The target is cytochrome-b5 reductase from Mesocestoides corti.

Target sequence, possibly a single domain of the protein: MVCGGTGLTPMYQLLKHILKSSSDKTKISLVFANQTESDILMRDELEQLRDQNQSQFRIWYTVANPPQNWNYSVGYVDQKMLEEHCYPAGENTVNLLCGPPMMIQNACVPSLTALGHKRESILIF

Starting nanobody, numbered sequentially rather than by an antibody scheme: QVQLQESGGGLVQAGGSLRLSCAASGTIRSINFMGWYRQAPGKEREFVAAIILRTRIYYADSVKGRFTISRDNAKNTVYLQMNSLKPEDTAVYYCAVVASVEGSVLNTAYWGQGTQVTVSS

Predicted starting complex, target first:
Amino acid sequence: MVCGGTGLTPMYQLLKHILKSSSDKTKISLVFANQTESDILMRDELEQLRDQNQSQFRIWYTVANPPQNWNYSVGYVDQKMLEEHCYPAGENTVNLLCGPPMMIQNACVPSLTALGHKRESILIF
Amino acid sequence: QVQLQESGGGLVQAGGSLRLSCAASGTIRSINFMGWYRQAPGKEREFVAAIILRTRIYYADSVKGRFTISRDNAKNTVYLQMNSLKPEDTAVYYCAVVASVEGSVLNTAYWGQGTQVTVSS
């Protein structure tokens, strides 16, 4: 999953459902882009889900204007960030994108394509 | 372009059933997500059910066991069979389809106009 800004909300509901299902072993990696640390919606809820589901759920943040002592990425989503933090291309891999059109069209889609993800596996909300 | 036509909403008594339909039309090359979201007055839009990559079916906990999602690939139509309806199911239900069209390689989301479902006690 790659989300920007307020695009998290529909993705969050699906994420919670997958992680609650004992029969669904789907692994989820979220890359969440925001302008600042304070703009990260539902951060406490997301990190609780991560801590409760460490084998299935991981999170990476990127912000345009970081605070001091920021331990995640700074700036726009790029191919290296998605290579490091998204799952590899594969038959069972799906990419859910929700956020600013320029992030999706100029960064996410080109980067995922260069990493080998098929177009049918890239879903833009 | 893709056009979505939703139908099947209305007023029903608690314990009743409704079947929602959403037909996708246009220059569709492929559909890789079909699902339903709902929004009650004064609340945020919430996930209800989806079929992802034609085979993966997900339901929100609040509807699991009562609602069934299905699709008709020949008609590019998704259905939501809603049984044992409760007053808290009252909302505007939105169809969501992520599809690619001829002349484009991108799978982008299309949303229906919404159909009202009202469950009286």

All structures and outcomes here are computed predictions, and none has been checked by experiment.

The first variant makes the substitution T108V in the nanobody's CDR3, and predicted affinity holds about level. Thr108 rests against Ile124, in a strand of the target, whereas valine only grazes it. Exchanging a hydroxyl for a methyl makes the side chain more hydrophobic but no longer, which may be why it gains nothing. The starting design remains the incumbent, the best design so far and the one on which the next variant is built.

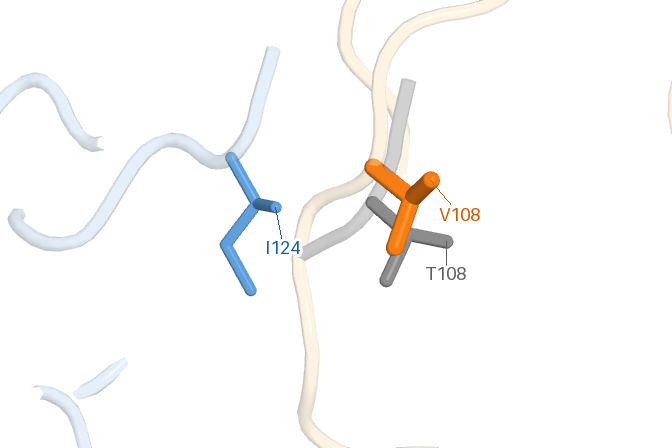
T108V beside the target's Ile124, with the old side chain in gray, the new one in orange and the target in blue. These views use one predicted model apiece and draw its polar contacts as dashes; only those that persist from model to model count as bonds in the text.

Next, F33Q in CDR1 is paired with V105S in CDR3. This variant is inferior by the score. In the incumbent, Phe33 lies against the target's Phe125 and Val105 against its Arg119, but the variant cannot be placed on the target with confidence. Both substitutions trade a hydrophobic side chain for a polar one, so lost packing is a plausible cause, though neither can be blamed individually.

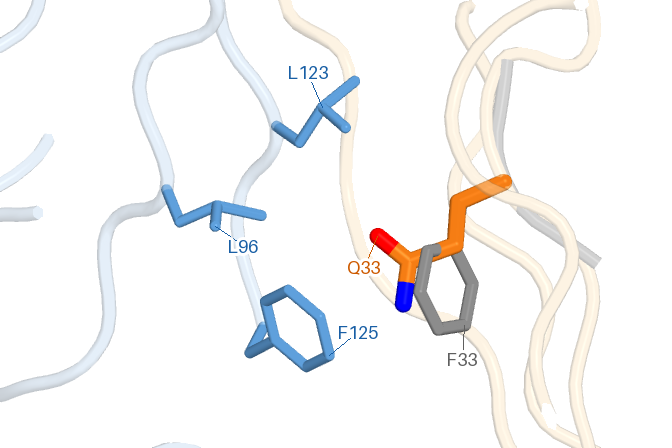
F33Q with the target's Leu96, Leu123 and Phe125.

Combining L53R and Y58F in CDR2 leaves predicted affinity essentially unchanged. Arg53 keeps the leucine's contact with the target's Val94. Phe58 still sits against Leu14, His17 and Ile18 on a target helix, but lacks the hydroxyl that let tyrosine hydrogen-bond to the target's Asp24. Elsewhere, the binder's Asn32 picks up a contact with the target's Leu123. The ring at position 58 seems to matter more than its hydroxyl, unless the other changes mask a loss. Neither substitution is kept.

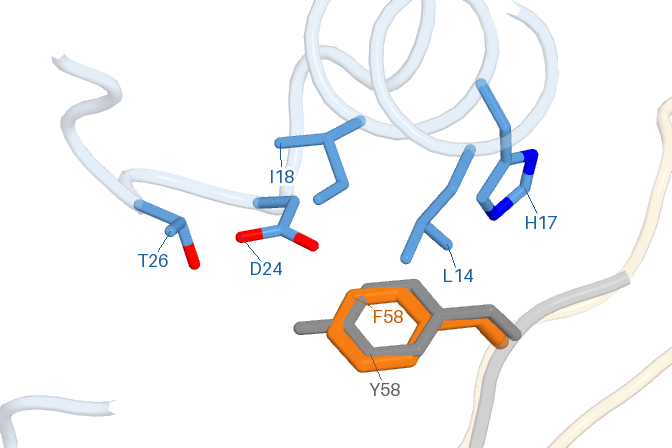
Y58F with the target's Leu14, His17, Ile18, Asp24 and Thr26.

With I52T in CDR2 and V98G in CDR3, predicted affinity falls. The incumbent's Ile52 only brushes the target's Leu14, Val94 and Leu123, while its Val98 packs against Leu123 and Phe125. No reliable binding arrangement emerges for the variant. Glycine removes a side chain and loosens the backbone, and threonine brings a hydroxyl near a hydrophobic surface, so either could be responsible.

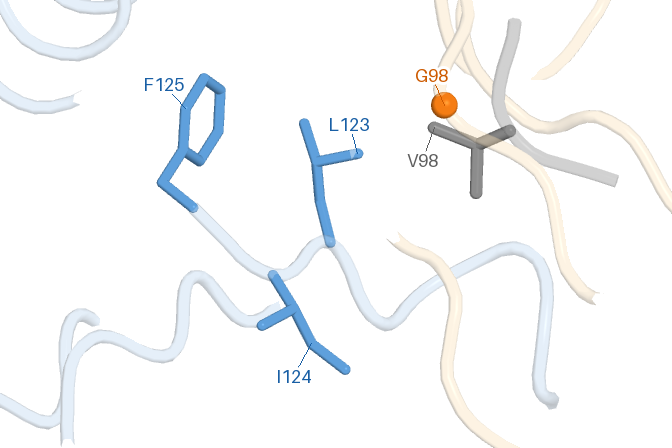
V98G with the target's Leu123, Ile124 and Phe125.

The single CDR3 substitution N107G is inferior to the incumbent by the score. Asn107 hydrogen-bonds to the backbone of the target's Arg119 and Ile122, lies against Leu123, and pairs its own backbone with that of Ile124. With glycine there, the position of the nanobody becomes uncertain. The likely explanation is that the asparagine's amide pins CDR3 against the target's strand, a job glycine has no side chain to do.

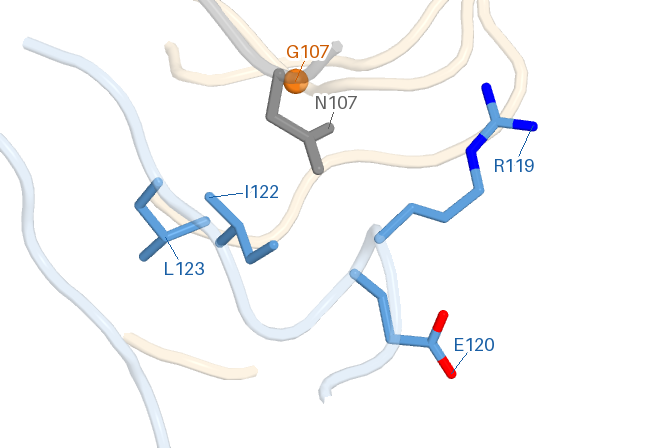
N107G with the target's Arg119, Glu120, Ile122 and Leu123.

L53R now appears alone, and it roughly ties with the incumbent by the score. Arginine keeps the contact with the target's Val94 and also reaches Glu120 and Ser121. Its long, flexible stem can apparently stand in for leucine, but the added contacts bring no clear benefit, and Leu53 stays.

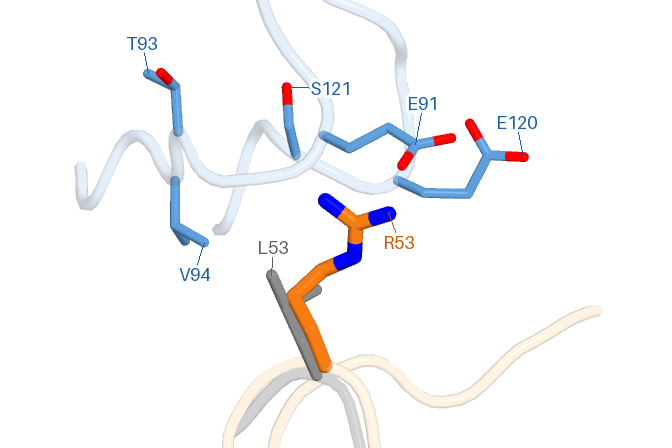
L53R with the target's Glu91, Thr93, Val94, Glu120 and Ser121.

At the same position, L53W makes predicted affinity fall. Where leucine sits against the target's Val94, the tryptophan variant yields no trustworthy model of the complex. Since arginine is tolerated, length alone is unlikely to be the problem. A broad, rigid indole may be unable to fit where a flexible chain can bend.

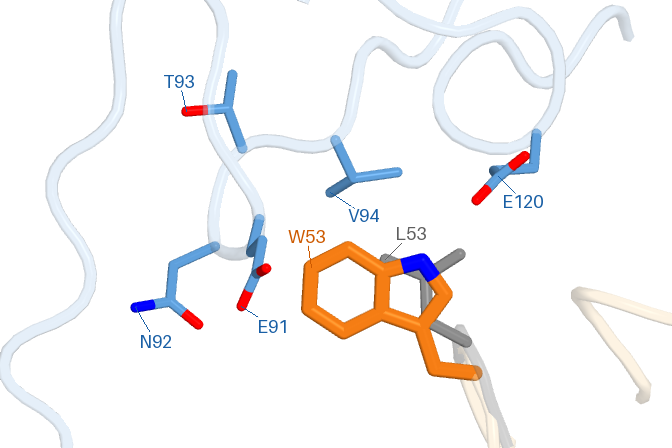
L53W with the target's Glu91, Asn92, Thr93, Val94 and Glu120.

A variant carrying R56T in CDR2 and A109P in CDR3 proves inferior by the score. In the incumbent, Arg56 hydrogen-bonds to the backbone of the target's Asn92, and Ala109 touches Phe125 while forming a backbone hydrogen bond with Ile124. The variant has no dependable bound structure to inspect. Proline lacks a backbone NH and could disrupt the strand pairing, while threonine may be too short to reach Asn92, but the two effects cannot be separated.

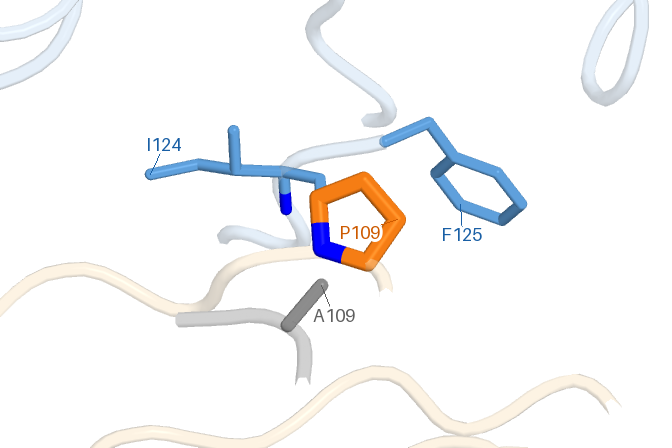
A109P with the target's Ile124 and Phe125.

When V105D and A109F are made together in CDR3, predicted affinity rises. Val105 simply leaned on the target's Arg119, whereas Asp105 forms a salt bridge and a backbone hydrogen bond with it. Phe109 preserves the backbone bond to the target's Ile124 and the contact with Phe125, and its ring extends to Pro10.

The surrounding interface shifts too. The binder's Phe33 moves from the target's Phe125 to Leu14, its Ile52 settles against Leu14, and its Tyr37 hydrogen-bonds to the backbone of Pro10. Meanwhile, the binder's Phe47 loses Leu14 and its Val98 loses Phe125. Charge pairing, fuller hydrophobic packing or both could explain the gain. This variant becomes the incumbent.

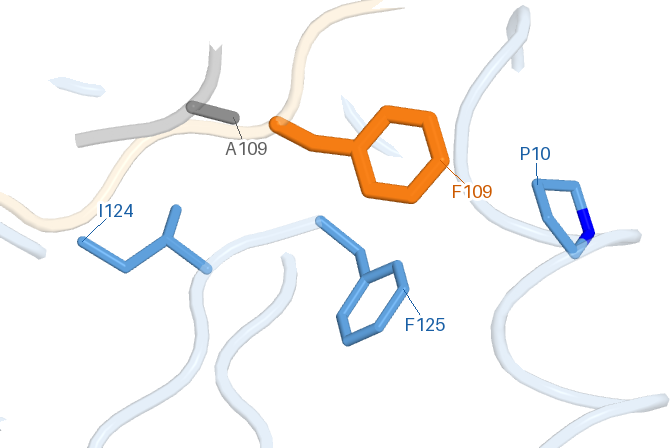
A109F with the target's Pro10, Ile124 and Phe125.

The CDR1 pair S30T and N32S is superior by the score. Position 30 has no consistent contact with the target as either residue. Ser32 retains the asparagine's contact with the target's Glu120 and adds a hydrogen bond to its backbone. The binder's Arg29, Val98 and Thr108 also come to rest against Arg119, Phe125 and Ile124, respectively. The smaller serine may let the loop sit closer, although its effect is not isolated. Both substitutions carry forward.

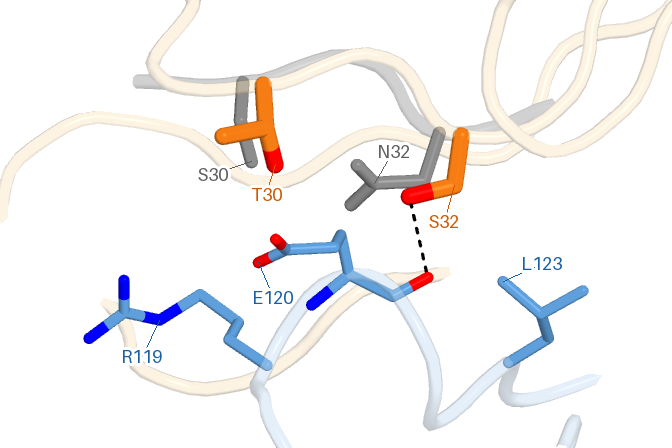
N32S and S30T with the target's Arg119, Glu120 and Leu123.

Back in CDR3, T108I raises predicted affinity and joins the incumbent. Isoleucine packs against the target's Ile124, just as threonine does, while the binder's Val98 loses its contact with Phe125. A larger hydrophobic side chain may cover Ile124 more fully. That would fit the neutral result for the shorter valine, although valine was tried before the neighboring positions changed.

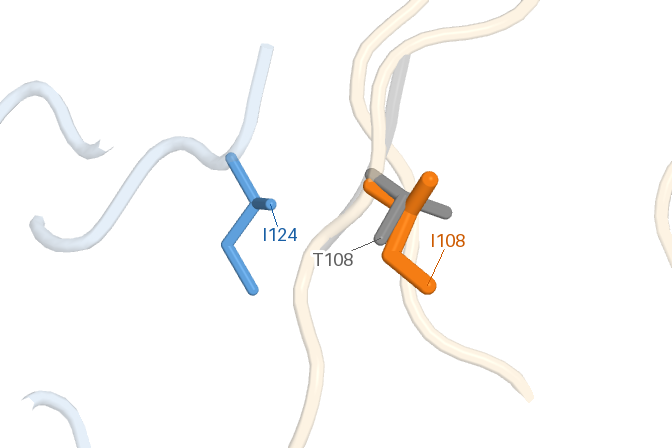
T108I with the target's Ile124.

D105L follows, with no appreciable change in predicted affinity. The salt bridge to the target's Arg119 gives way to packing against the same residue. Arginine offers both a charged tip and a hydrocarbon stem, so either kind of partner may serve. This suggests that the earlier gain from V105D and A109F did not depend on the salt bridge. The incumbent keeps Asp105.

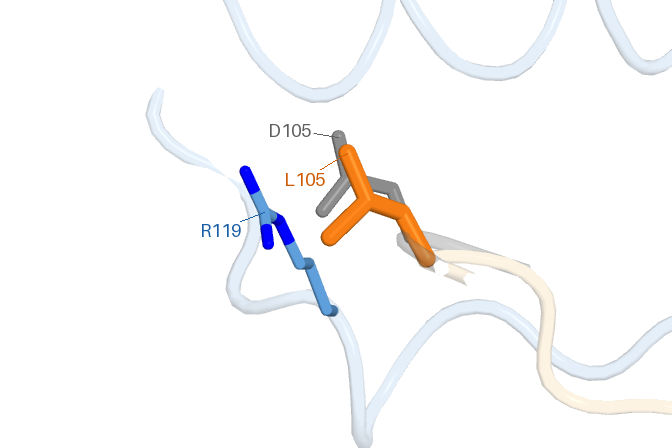
D105L with the target's Arg119.

With Y58R in CDR2, predicted affinity falls sharply. The incumbent's Tyr58 packs against the target's Ile18 and Asp24 and hydrogen-bonds to Asp24. Arginine makes a salt bridge with Asp24 but gives up Ile18, and the binder's Arg56 loses its own salt bridge to that aspartate. Farther away, the binder's Ser32 and Ile108 no longer pack against Glu120 and Ile124. Given that phenylalanine was tolerated earlier, losing the aromatic ring is a likely cause, perhaps worsened by two arginines competing for one carboxylate. Tyr58 stays.

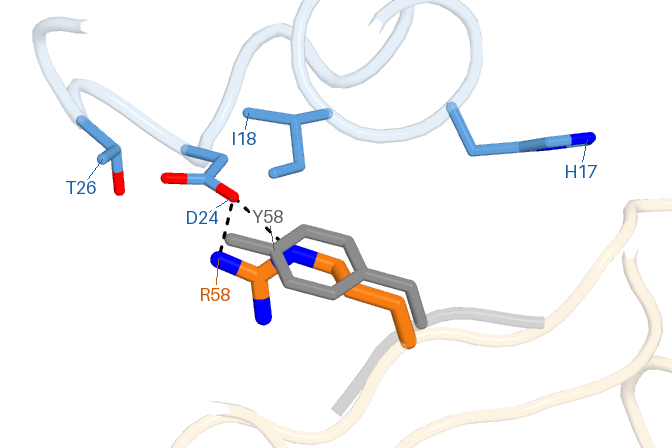
Y58R with the target's His17, Ile18, Asp24 and Thr26.

In CDR1, T30S restores the original serine and comes with F33L. The pair is superior by the score and is adopted. Thr30 only skims the target's Arg119, and Ser30 makes no lasting contact. Phe33 packed against the target's Leu14, whereas Leu33 touches Leu14 and Leu123 only lightly. The binder's Phe47 regains Leu14, and its Arg56 loses the salt bridge to Asp24. A smaller hydrophobic residue at position 33 may leave its neighbors room to settle, but the contacts do not clearly account for the gain.

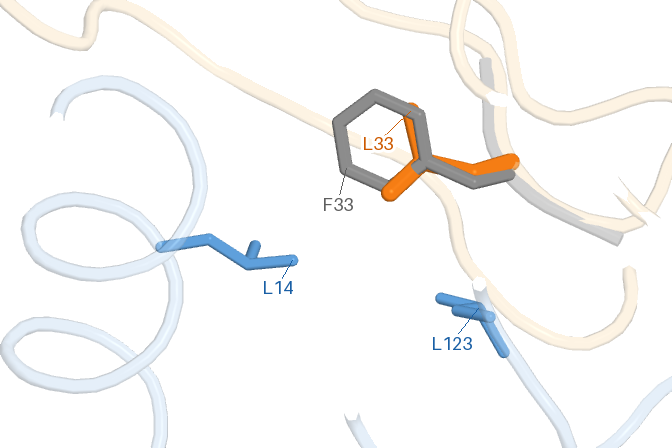
F33L with the target's Leu14 and Leu123.

The CDR2 substitution I52L moves a side-chain branch by one carbon, and predicted affinity rises. Ile52 packs against the target's Leu14 and Ile18, while Leu52 makes only glancing contact with Ile18, Val94 and Leu123. Elsewhere, the binder's Val98 recovers its contact with Phe125. The lighter local contacts do not explain the improvement, though leucine's shape may help the rest of the interface seat itself. The variant becomes the incumbent.

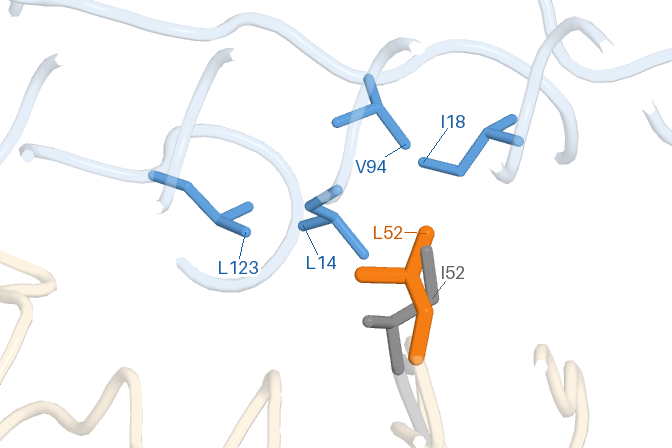
I52L with the target's Leu14, Ile18, Val94 and Leu123.

That incumbent is the best design of the run. It differs from the start by N32S, F33L, I52L, V105D, T108I and A109F, is far superior to it by the score, and has a confidently predicted interface.

Final sequence: QVQLQESGGGLVQAGGSLRLSCAASGTIRSISLMGWYRQAPGKEREFVAAILLRTRIYYADSVKGRFTISRDNAKNTVYLQMNSLKPEDTAVYYCAVVASVEGSDLNIFYWGQGTQVTVSS

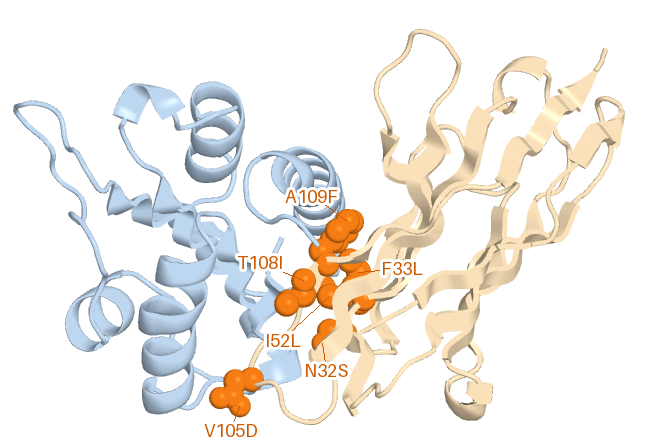
The whole final complex, with the target in pale blue, the binder in pale orange and the side chains that differ from the start as orange spheres.

Against this target, the predictions favor a CDR3 that pairs with the strand around Ile124 and covers it with hydrophobic side chains. The binder's Asn107 and Phe109 both make backbone hydrogen bonds to Ile124, and the asparagine also bonds to the backbone of the target's Arg119, Glu120 and Ile122. Leu106 and Ile108 of the binder pack against Ile124, and its Val98 against Leu123 and Phe125. The ring at binder position 109 spans Phe125 and Pro10, with framework residues Tyr37 and Trp111 also meeting Pro10.

Along the target's helix, the models favor an aromatic residue at binder position 58, where tyrosine covers His17 and Ile18 and hydrogen-bonds to nearby Asp24. The framework contributes Phe47 against the target's Gln13 and His17, and Asp61 in a salt bridge with Lys20. The best design has leucines at positions 33 and 52, a small serine at 32 bonding to the backbone of the target's Glu120, and an arginine at 56 reaching the target's Thr26, Glu91 and Asn92. There is more latitude at binder position 105, which accepts aspartate or leucine, and at 53, which accepts leucine or arginine.

The predictions argue most directly against arginine at binder position 58, glycine at 107 and tryptophan at 53. With less certainty, because the substitutions came in pairs, they also disfavor polar residues at 33 and 52, serine at 105, glycine at 98, threonine at 56 and proline at 109. Overall, they favor keeping the backbone hydrogen bonds and the ring at 58 intact while adjusting the size and shape of the hydrophobic side chains around them.